# Side-chain replacements in a nanobody against a Thioflexithrix protein

The target is a DUF4154 domain-containing protein from Thioflexithrix psekupsensis, possibly a single domain of it.

Target sequence: MLVGGLHSGSALANTSVADEYQVKAVFLYNFANFVKWPEKAFSDDDSFYICVYGKDPFKKNLDIAVQGEKVQGRHILIKRSNLLAELLNCQVLFVSDSEASDLKNILKDIGNRPILTVSDIVDFAQAGGIIEFYLQSSNVRLMVNLAAARQVDLVISANLLRVSKIVKE

Starting nanobody: QVQLVESGGGLVQPGGSLRLSCAASGFTVSDLDMYWVRQAPGKGPEWLSHMNSLKGSAKYTDSVKGRFTISRDNAKNTLYLQMNSLKPDDTAVYYCVALNLWEGGRYYWGQGTQVTVSS

In silico complex, binder last:
Amino acid sequence: MLVGGLHSGSALANTSVADEYQVKAVFLYNFANFVKWPEKAFSDDDSFYICVYGKDPFKKNLDIAVQGEKVQGRHILIKRSNLLAELLNCQVLFVSDSEASDLKNILKDIGNRPILTVSDIVDFAQAGGIIEFYLQSSNVRLMVNLAAARQVDLVISANLLRVSKIVKE
Amino acid sequence: QVQLVESGGGLVQPGGSLRLSCAASGFTVSDLDMYWVRQAPGKGPEWLSHMNSLKGSAKYTDSVKGRFTISRDNAKNTLYLQMNSLKPDDTAVYYCVALNLWEGGRYYWGQGTQVTVSS
């Protein structure tokens, strides 16, 4: 463990611990650059949607993380909704913990659409979601369901997989 | 080991300019997401600017957009914050912060440098 200014040198009140959703927002931006979608995932040539389903834990962190960014010439746009039907054209879909009790139905309704599903719901990846955030010793880690990604024609880069745990089988 | 050392703070009159430096060691400054954060007395931290590691693109909050510029010099392994049109409300301790996303989202903080904007 590196000993740095976070614990001993920080003069910041209430900020000695990393902002979990600021980190997760940066991850969502990076996923856009480390995953390849099939062409059928896009309804137009101009937009790449990163979406939040349910109660939004990111707030401004996600907007700042993607501010002015493009991926493969497409503008990154954020959509937020409590209605899943409004988010079925997204490339990245974060399923908020507020929706945990309905997870099986959510995944069923998404079906075989080429959407990178992401969540910090416990056992999200085991349940058929593609990328799960989990905490290990206060660090944000990734669990990837590679079979689920393949079923919807998403290709996850080797660099992303190298830093992730993979759901068995 | 990761270290960040800020410098360039001081007393400046309203409307003036300062350039803050953050000397990084233990990592290459272009490999991590880099931030400038300030904290005024009695207030919470304000995350002002972000330079992402992936593309090196710069992002700003509304309060400093157009007045502050984040940049880096990879040869000197140093991050900068050029601050123009300074206001008394910019008075704070300014911190350089690095995020190592791929080691679990760990932040590394410098010790801070004081900026005081006053007549």

The site includes a helical face from target Q22 to F34, flanked by target residues around I64 to V71 and N139 to L142. Numbering is sequential along each chain, not by an antibody scheme. All structures and binding effects here are computed rather than measured, and may be mistaken.

Each round makes one replacement in the baseline, the best nanobody so far.

## Round 1: K to R at position 59

Binder K59, in CDR2, lies against target I64, A65 and Q67 and forms a salt bridge with E69. Can R take its place?

Prediction: A large loss, with no reliable binding geometry. R keeps the charge, so its longer, broader side chain may be the difficulty.

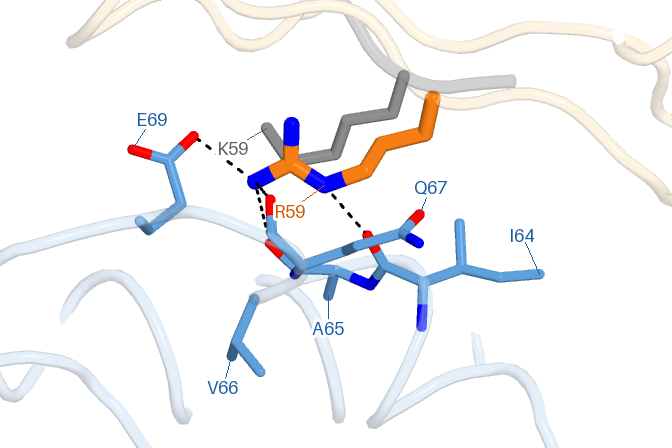
K to R at position 59 beside I64, A65, Q67 and E69, with the old side chain gray, the new one orange and target residues blue. Here and below, any dashes link polar atoms that lie close in one sampled model; the text counts only contacts that most of the models share.

## Round 2: K to L at position 59

What if the same K59, paired with target E69, becomes a nonpolar L?

Prediction: Affinity falls sharply, and the model cannot settle on a complex. L cannot form the salt bridge. Taken with R, this suggests that both charge and shape matter.

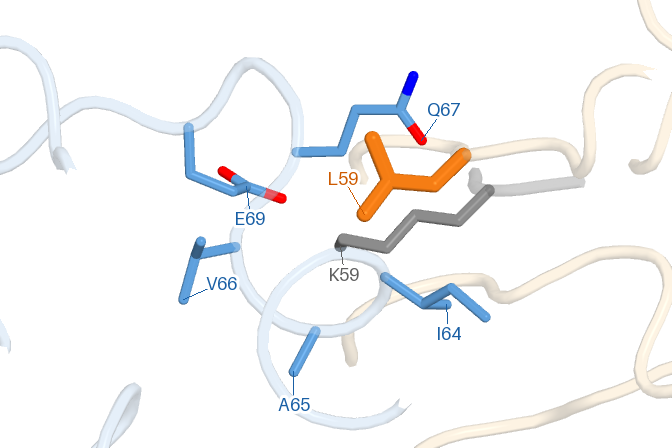
K to L at position 59, with target I64, A65, Q67 and E69.

## Round 3: H to F at position 50

Binder H50, in CDR2, only grazes target V26. How does F fare there?

Prediction: The design is far less likely to bind, by the model. F brushes target V26 and A65, and the nanobody shifts. Binder K59 gains a hydrogen bond to the target backbone, but N52 and Y107 lose theirs and L54 leaves target Y29. The larger ring may disturb the seating.

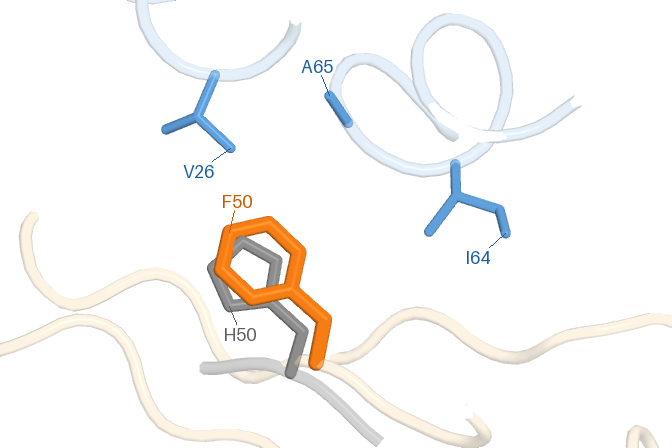
H to F at position 50, with target V26, I64 and A65.

## Round 4: G to N at position 104

Binder G104, in CDR3, makes a backbone-to-backbone hydrogen bond with target V140. What does adding the side chain of N do?

Prediction: The effect is negative. The bond disappears, N only skims target N139 to R141, and the nanobody moves. G probably permits a close approach or a backbone shape that N cannot match.

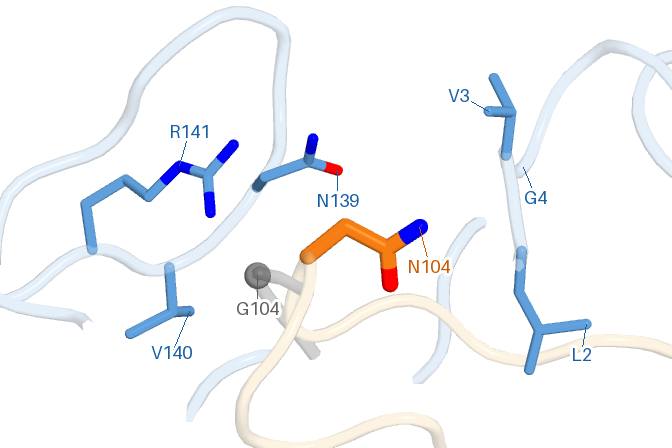
G to N at position 104, with target N139, V140 and R141.

## Round 5: Y to G at position 35

Binder Y35, in CDR1, lightly touches target Q22 and V26. What follows when G removes the ring?

Prediction: A much weaker binder is expected. G makes no lasting contact, and the nanobody repositions, separating binder N52 from target E69 and binder L54 from target Y29. The ring may support the surrounding loops.

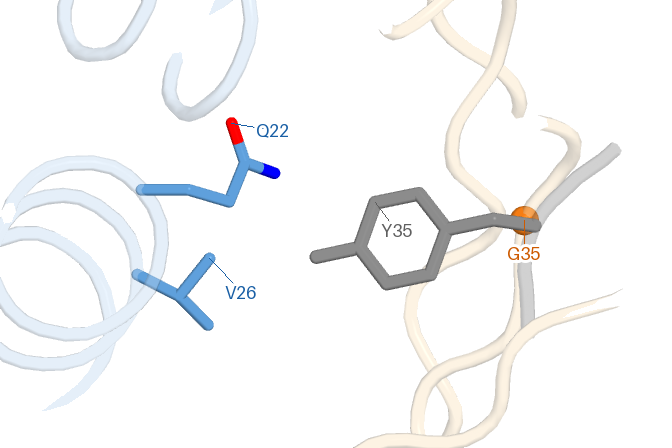
Y to G at position 35, with target Q22 and V26.

## Round 6: L to Y at position 101

Binder L101, in CDR3, nestles against target V26, F27 and N30. How does Y suit this spot?

Prediction: Affinity drops steeply, and no dependable placement emerges. A rigid aromatic ring is probably too bulky for the space.

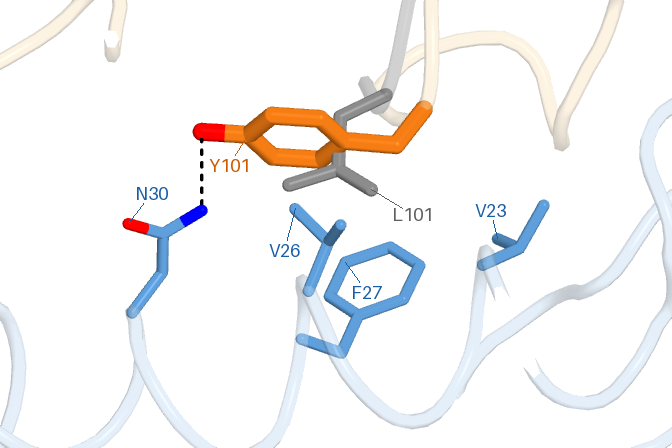
L to Y at position 101, with target V26, F27 and N30.

## Round 7: N to D at position 52

Binder N52, in CDR2, hydrogen-bonds to target E69. What happens with negatively charged D?

Prediction: A gain, and D52 joins the baseline. The hydrogen bond gives way to neighboring like charges, normally unfavorable, while binder K59 gains a bond to the backbone of target A65. D might help position the nearby binder K55 and K59, but the contacts do not clearly explain the result.

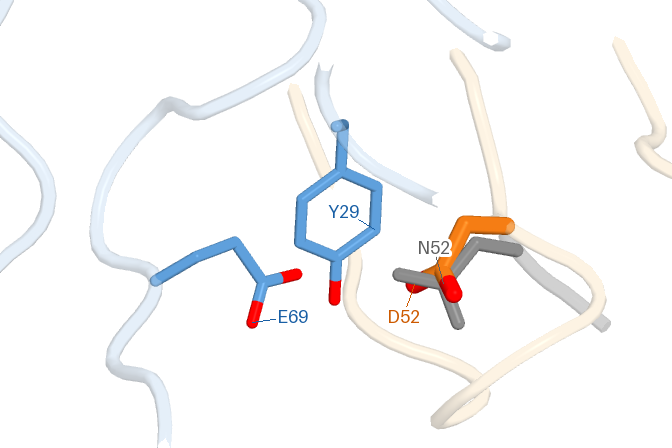
N to D at position 52, with target Y29 and E69.

## Round 8: L to Y at position 54

Binder L54, in CDR2, rests against target Y29, N33 and F34. How does Y do among these rings?

Prediction: Affinity falls. Y keeps target N33 and F34 but loses Y29, suggesting that branched L fits the patch better.

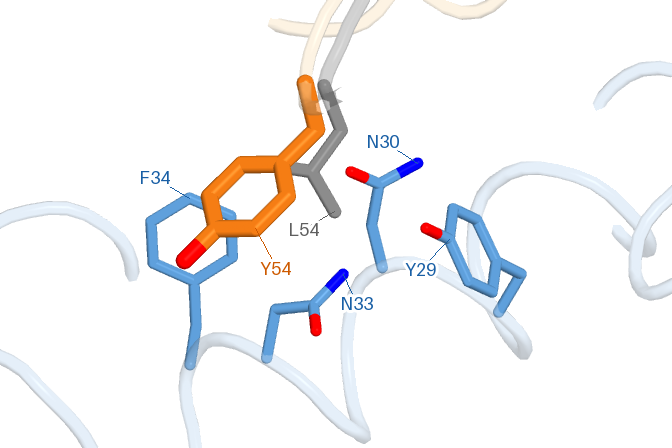
L to Y at position 54, with target Y29, N30, N33 and F34.

## Round 9: L to F at position 54

What if L54, against target Y29, N33 and F34, becomes F, a ring without a hydroxyl?

Prediction: Again the effect is negative. F also misses target Y29, and binder Y107 loses a hydrogen bond that the baseline makes to the backbone of target D19. Ring shape seems a likelier cause than the hydroxyl.

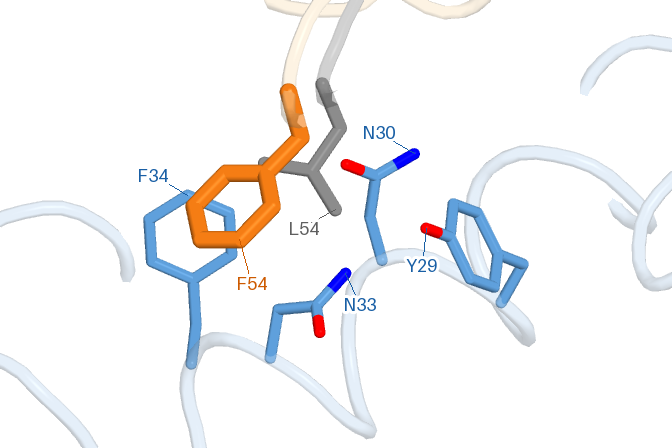
L to F at position 54, with target Y29, N30, N33 and F34.

## Round 10: K to Y at position 55

Binder K55, in CDR2, hydrogen-bonds to the backbone of target K70. Can Y stand in?

Prediction: The loss is large, and the complex becomes uncertain. A flexible, positive side chain probably suits this spot, near acidic target E69 and binder D52.

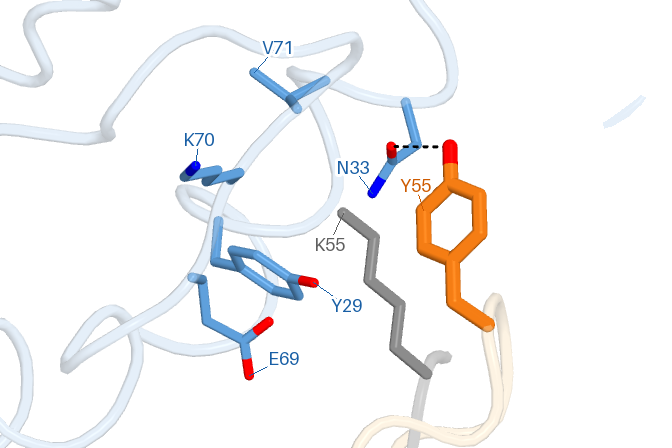
K to Y at position 55, with target E69, K70 and V71.

## Round 11: L to N at position 54

How does polar N, similar in size, compare with L54 against target Y29, N33 and F34?

Prediction: A weaker binder is expected. N hydrogen-bonds to target N30 but gives up the packing of L. All three replacements here lose target Y29, so that contact may matter.

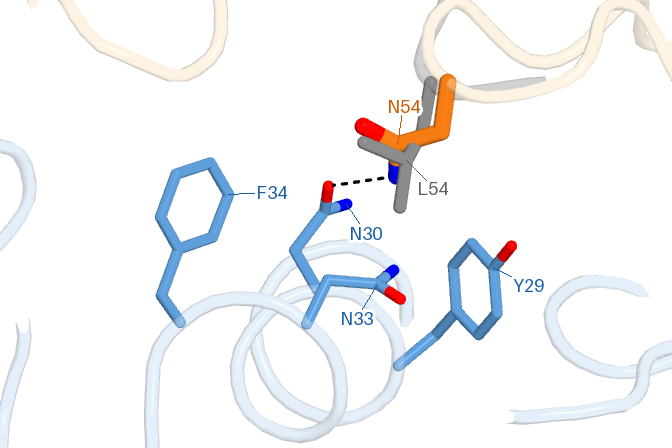
L to N at position 54, with target Y29, N30, N33 and F34.

## Round 12: Y to R at position 107

Binder Y107, in CDR3, contacts target D19 and V23 and hydrogen-bonds to Q22 and the D19 backbone. What does R change?

Prediction: Affinity stays about level, and the baseline keeps Y. R loses target V23 but preserves the hydrogen bonds, which may matter more than the ring.

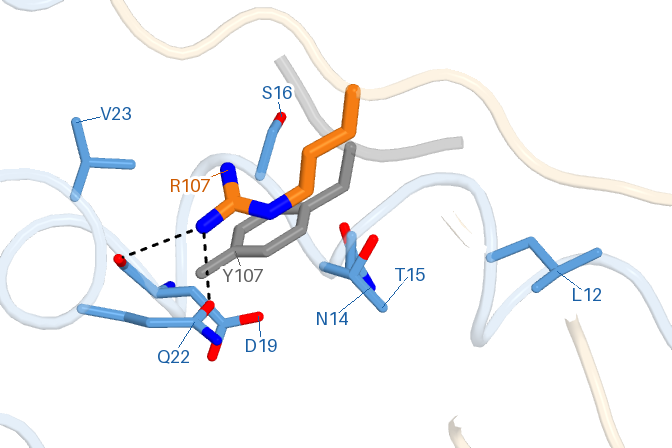
Y to R at position 107, with target D19, Q22 and V23.

## Round 13: W to S at position 102

Binder W102, in CDR3, covers target F27, N30, F34 and V163. What is the effect of small, polar S?

Prediction: The design is less likely to bind, by the model. S scarcely reaches target R141 and V163, and binder L101 loses target N30. This mostly hydrophobic patch probably needs a broad side chain.

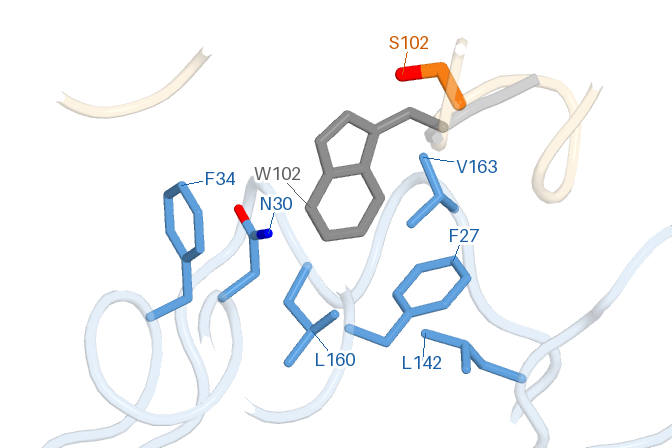
W to S at position 102, with target F27, N30, F34 and V163.

## Round 14: L to W at position 101

Binder L101 sits against target V26, F27 and N30. How does W compare?

Prediction: The effect is strongly negative. W additionally reaches target F34, but the nanobody shifts, pulling binder Y35 off target Q22 and binder L54 off target Y29 and F34. As with Y, excess bulk is the likely cause.

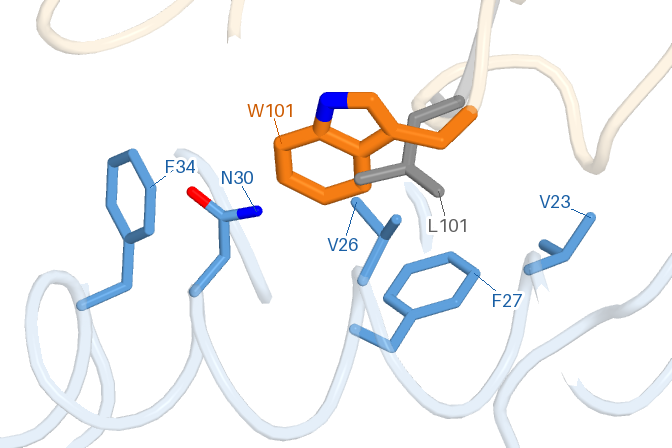
L to W at position 101, with target V26, F27, N30 and F34.

## Round 15: A to T at position 58

Binder A58, in CDR2, has only glancing contact with target Q67. What does T bring?

Prediction: A loss. T touches target Q67 just as faintly, while binder Y107 loses its bond to the target D19 backbone. The local contacts offer no clear explanation.

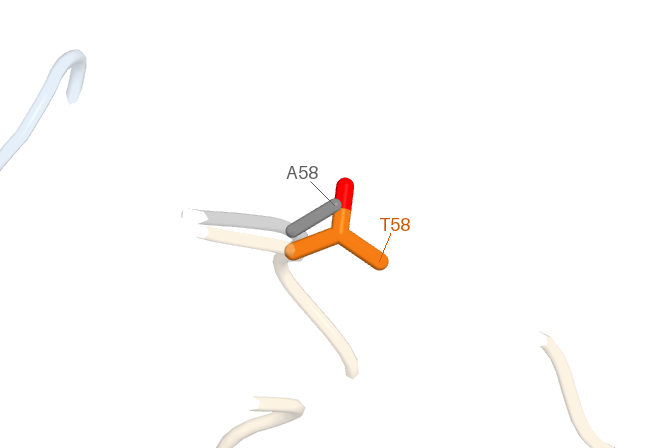
A to T at position 58, with no target residue close enough to draw.

## Round 16: K to L at position 59

Binder K59 now bonds to the backbone of target A65 as well as pairing with E69. How does L fare with D52 in the baseline?

Prediction: Affinity again falls sharply, with no trustworthy docked structure. L can make neither polar interaction, and K appears important in both backgrounds.

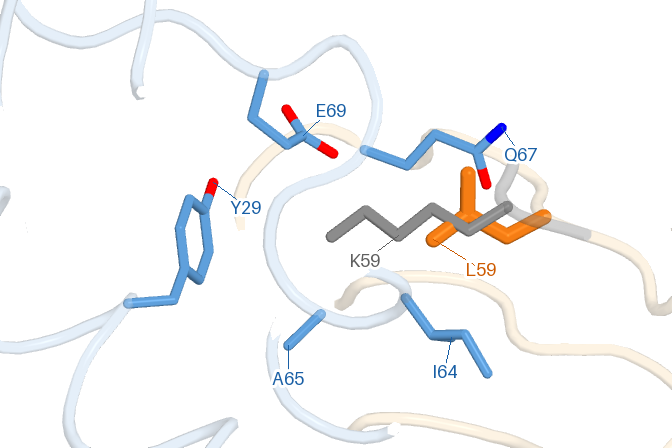
K to L at position 59, with target Y29, I64, A65, Q67 and E69.

## Round 17: Y to K at position 108

Binder Y108, in CDR3, has no persistent contact with the target. What does K do here?

Prediction: A stronger binder is expected, and K108 enters the baseline. K makes no lasting contact either. Elsewhere, binder D62 gains a salt bridge with target K60, while binder Y107 loses its bond to the target D19 backbone. The benefit may be indirect, and its cause is unclear.

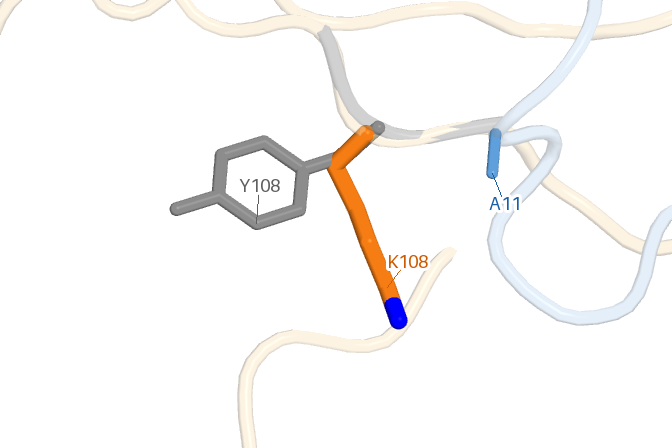
Y to K at position 108, with target A11.

## Round 18: L to M at position 99

Binder L99, in CDR3, just brushes target V23 and V26. How does M behave?

Prediction: Affinity rises, and M99 is kept. M settles against target V26, probably because its longer, flexible side chain reaches a nonpolar surface that L only skims.

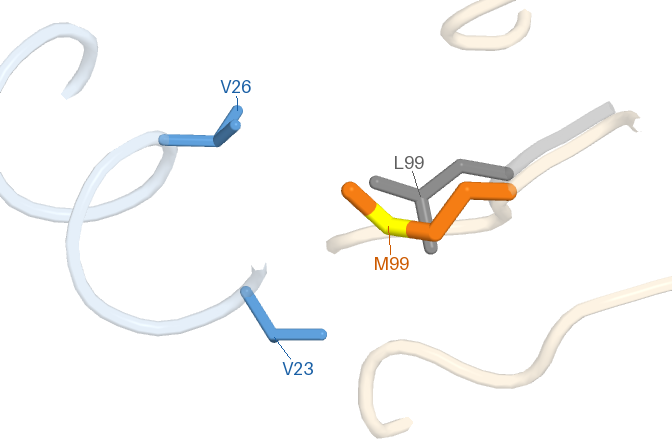
L to M at position 99, with target V23 and V26.

## The resulting design

The best design carries N to D at position 52, Y to K at position 108 and L to M at position 99. It is predicted to bind far better than the start, with a confidently modelled interface. The salt bridge from binder D62 is not among its final contacts.

Final nanobody: QVQLVESGGGLVQPGGSLRLSCAASGFTVSDLDMYWVRQAPGKGPEWLSHMDSLKGSAKYTDSVKGRFTISRDNAKNTLYLQMNSLKPDDTAVYYCVAMNLWEGGRYKWGQGTQVTVSS

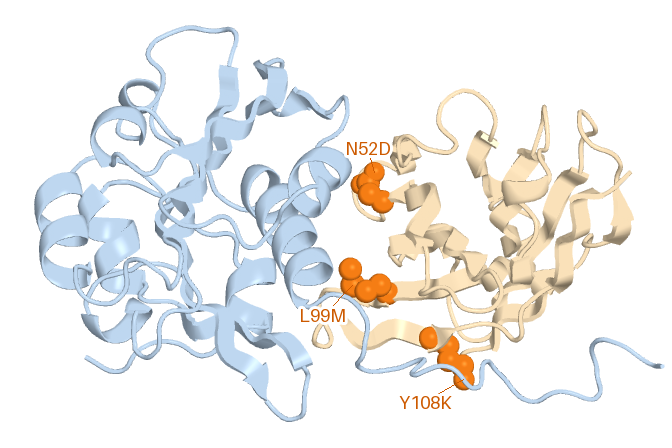
The final complex, with the target pale blue, the binder pale orange and side chains that differ from the start as orange spheres.

## What this target wants from a binder

On the helical face, the predictions favor closely sized hydrophobic side chains: binder M99 against target V26, L101 against V26, F27 and N30, broad W102 over F27, F34 and V163, and L54 against Y29, N33 and F34.

Around target E69, they favor K at binder positions 55 and 59, both forming salt bridges in the final model, with D at 52 despite its charge. Binder G104 pairs with the backbone of target V140, and position 107 accepts Y or R, each hydrogen-bonding to target Q22. K is preferred to Y at 108 for unclear reasons.

The predictions argue against aromatic rings at binder positions 54, 55 and 101, polar N at 54, R or L at 59, shrinking W102 and adding a side chain at 104. They also favor keeping binder Y35, H50 and A58, where replacements prove costly despite light initial contact with the target.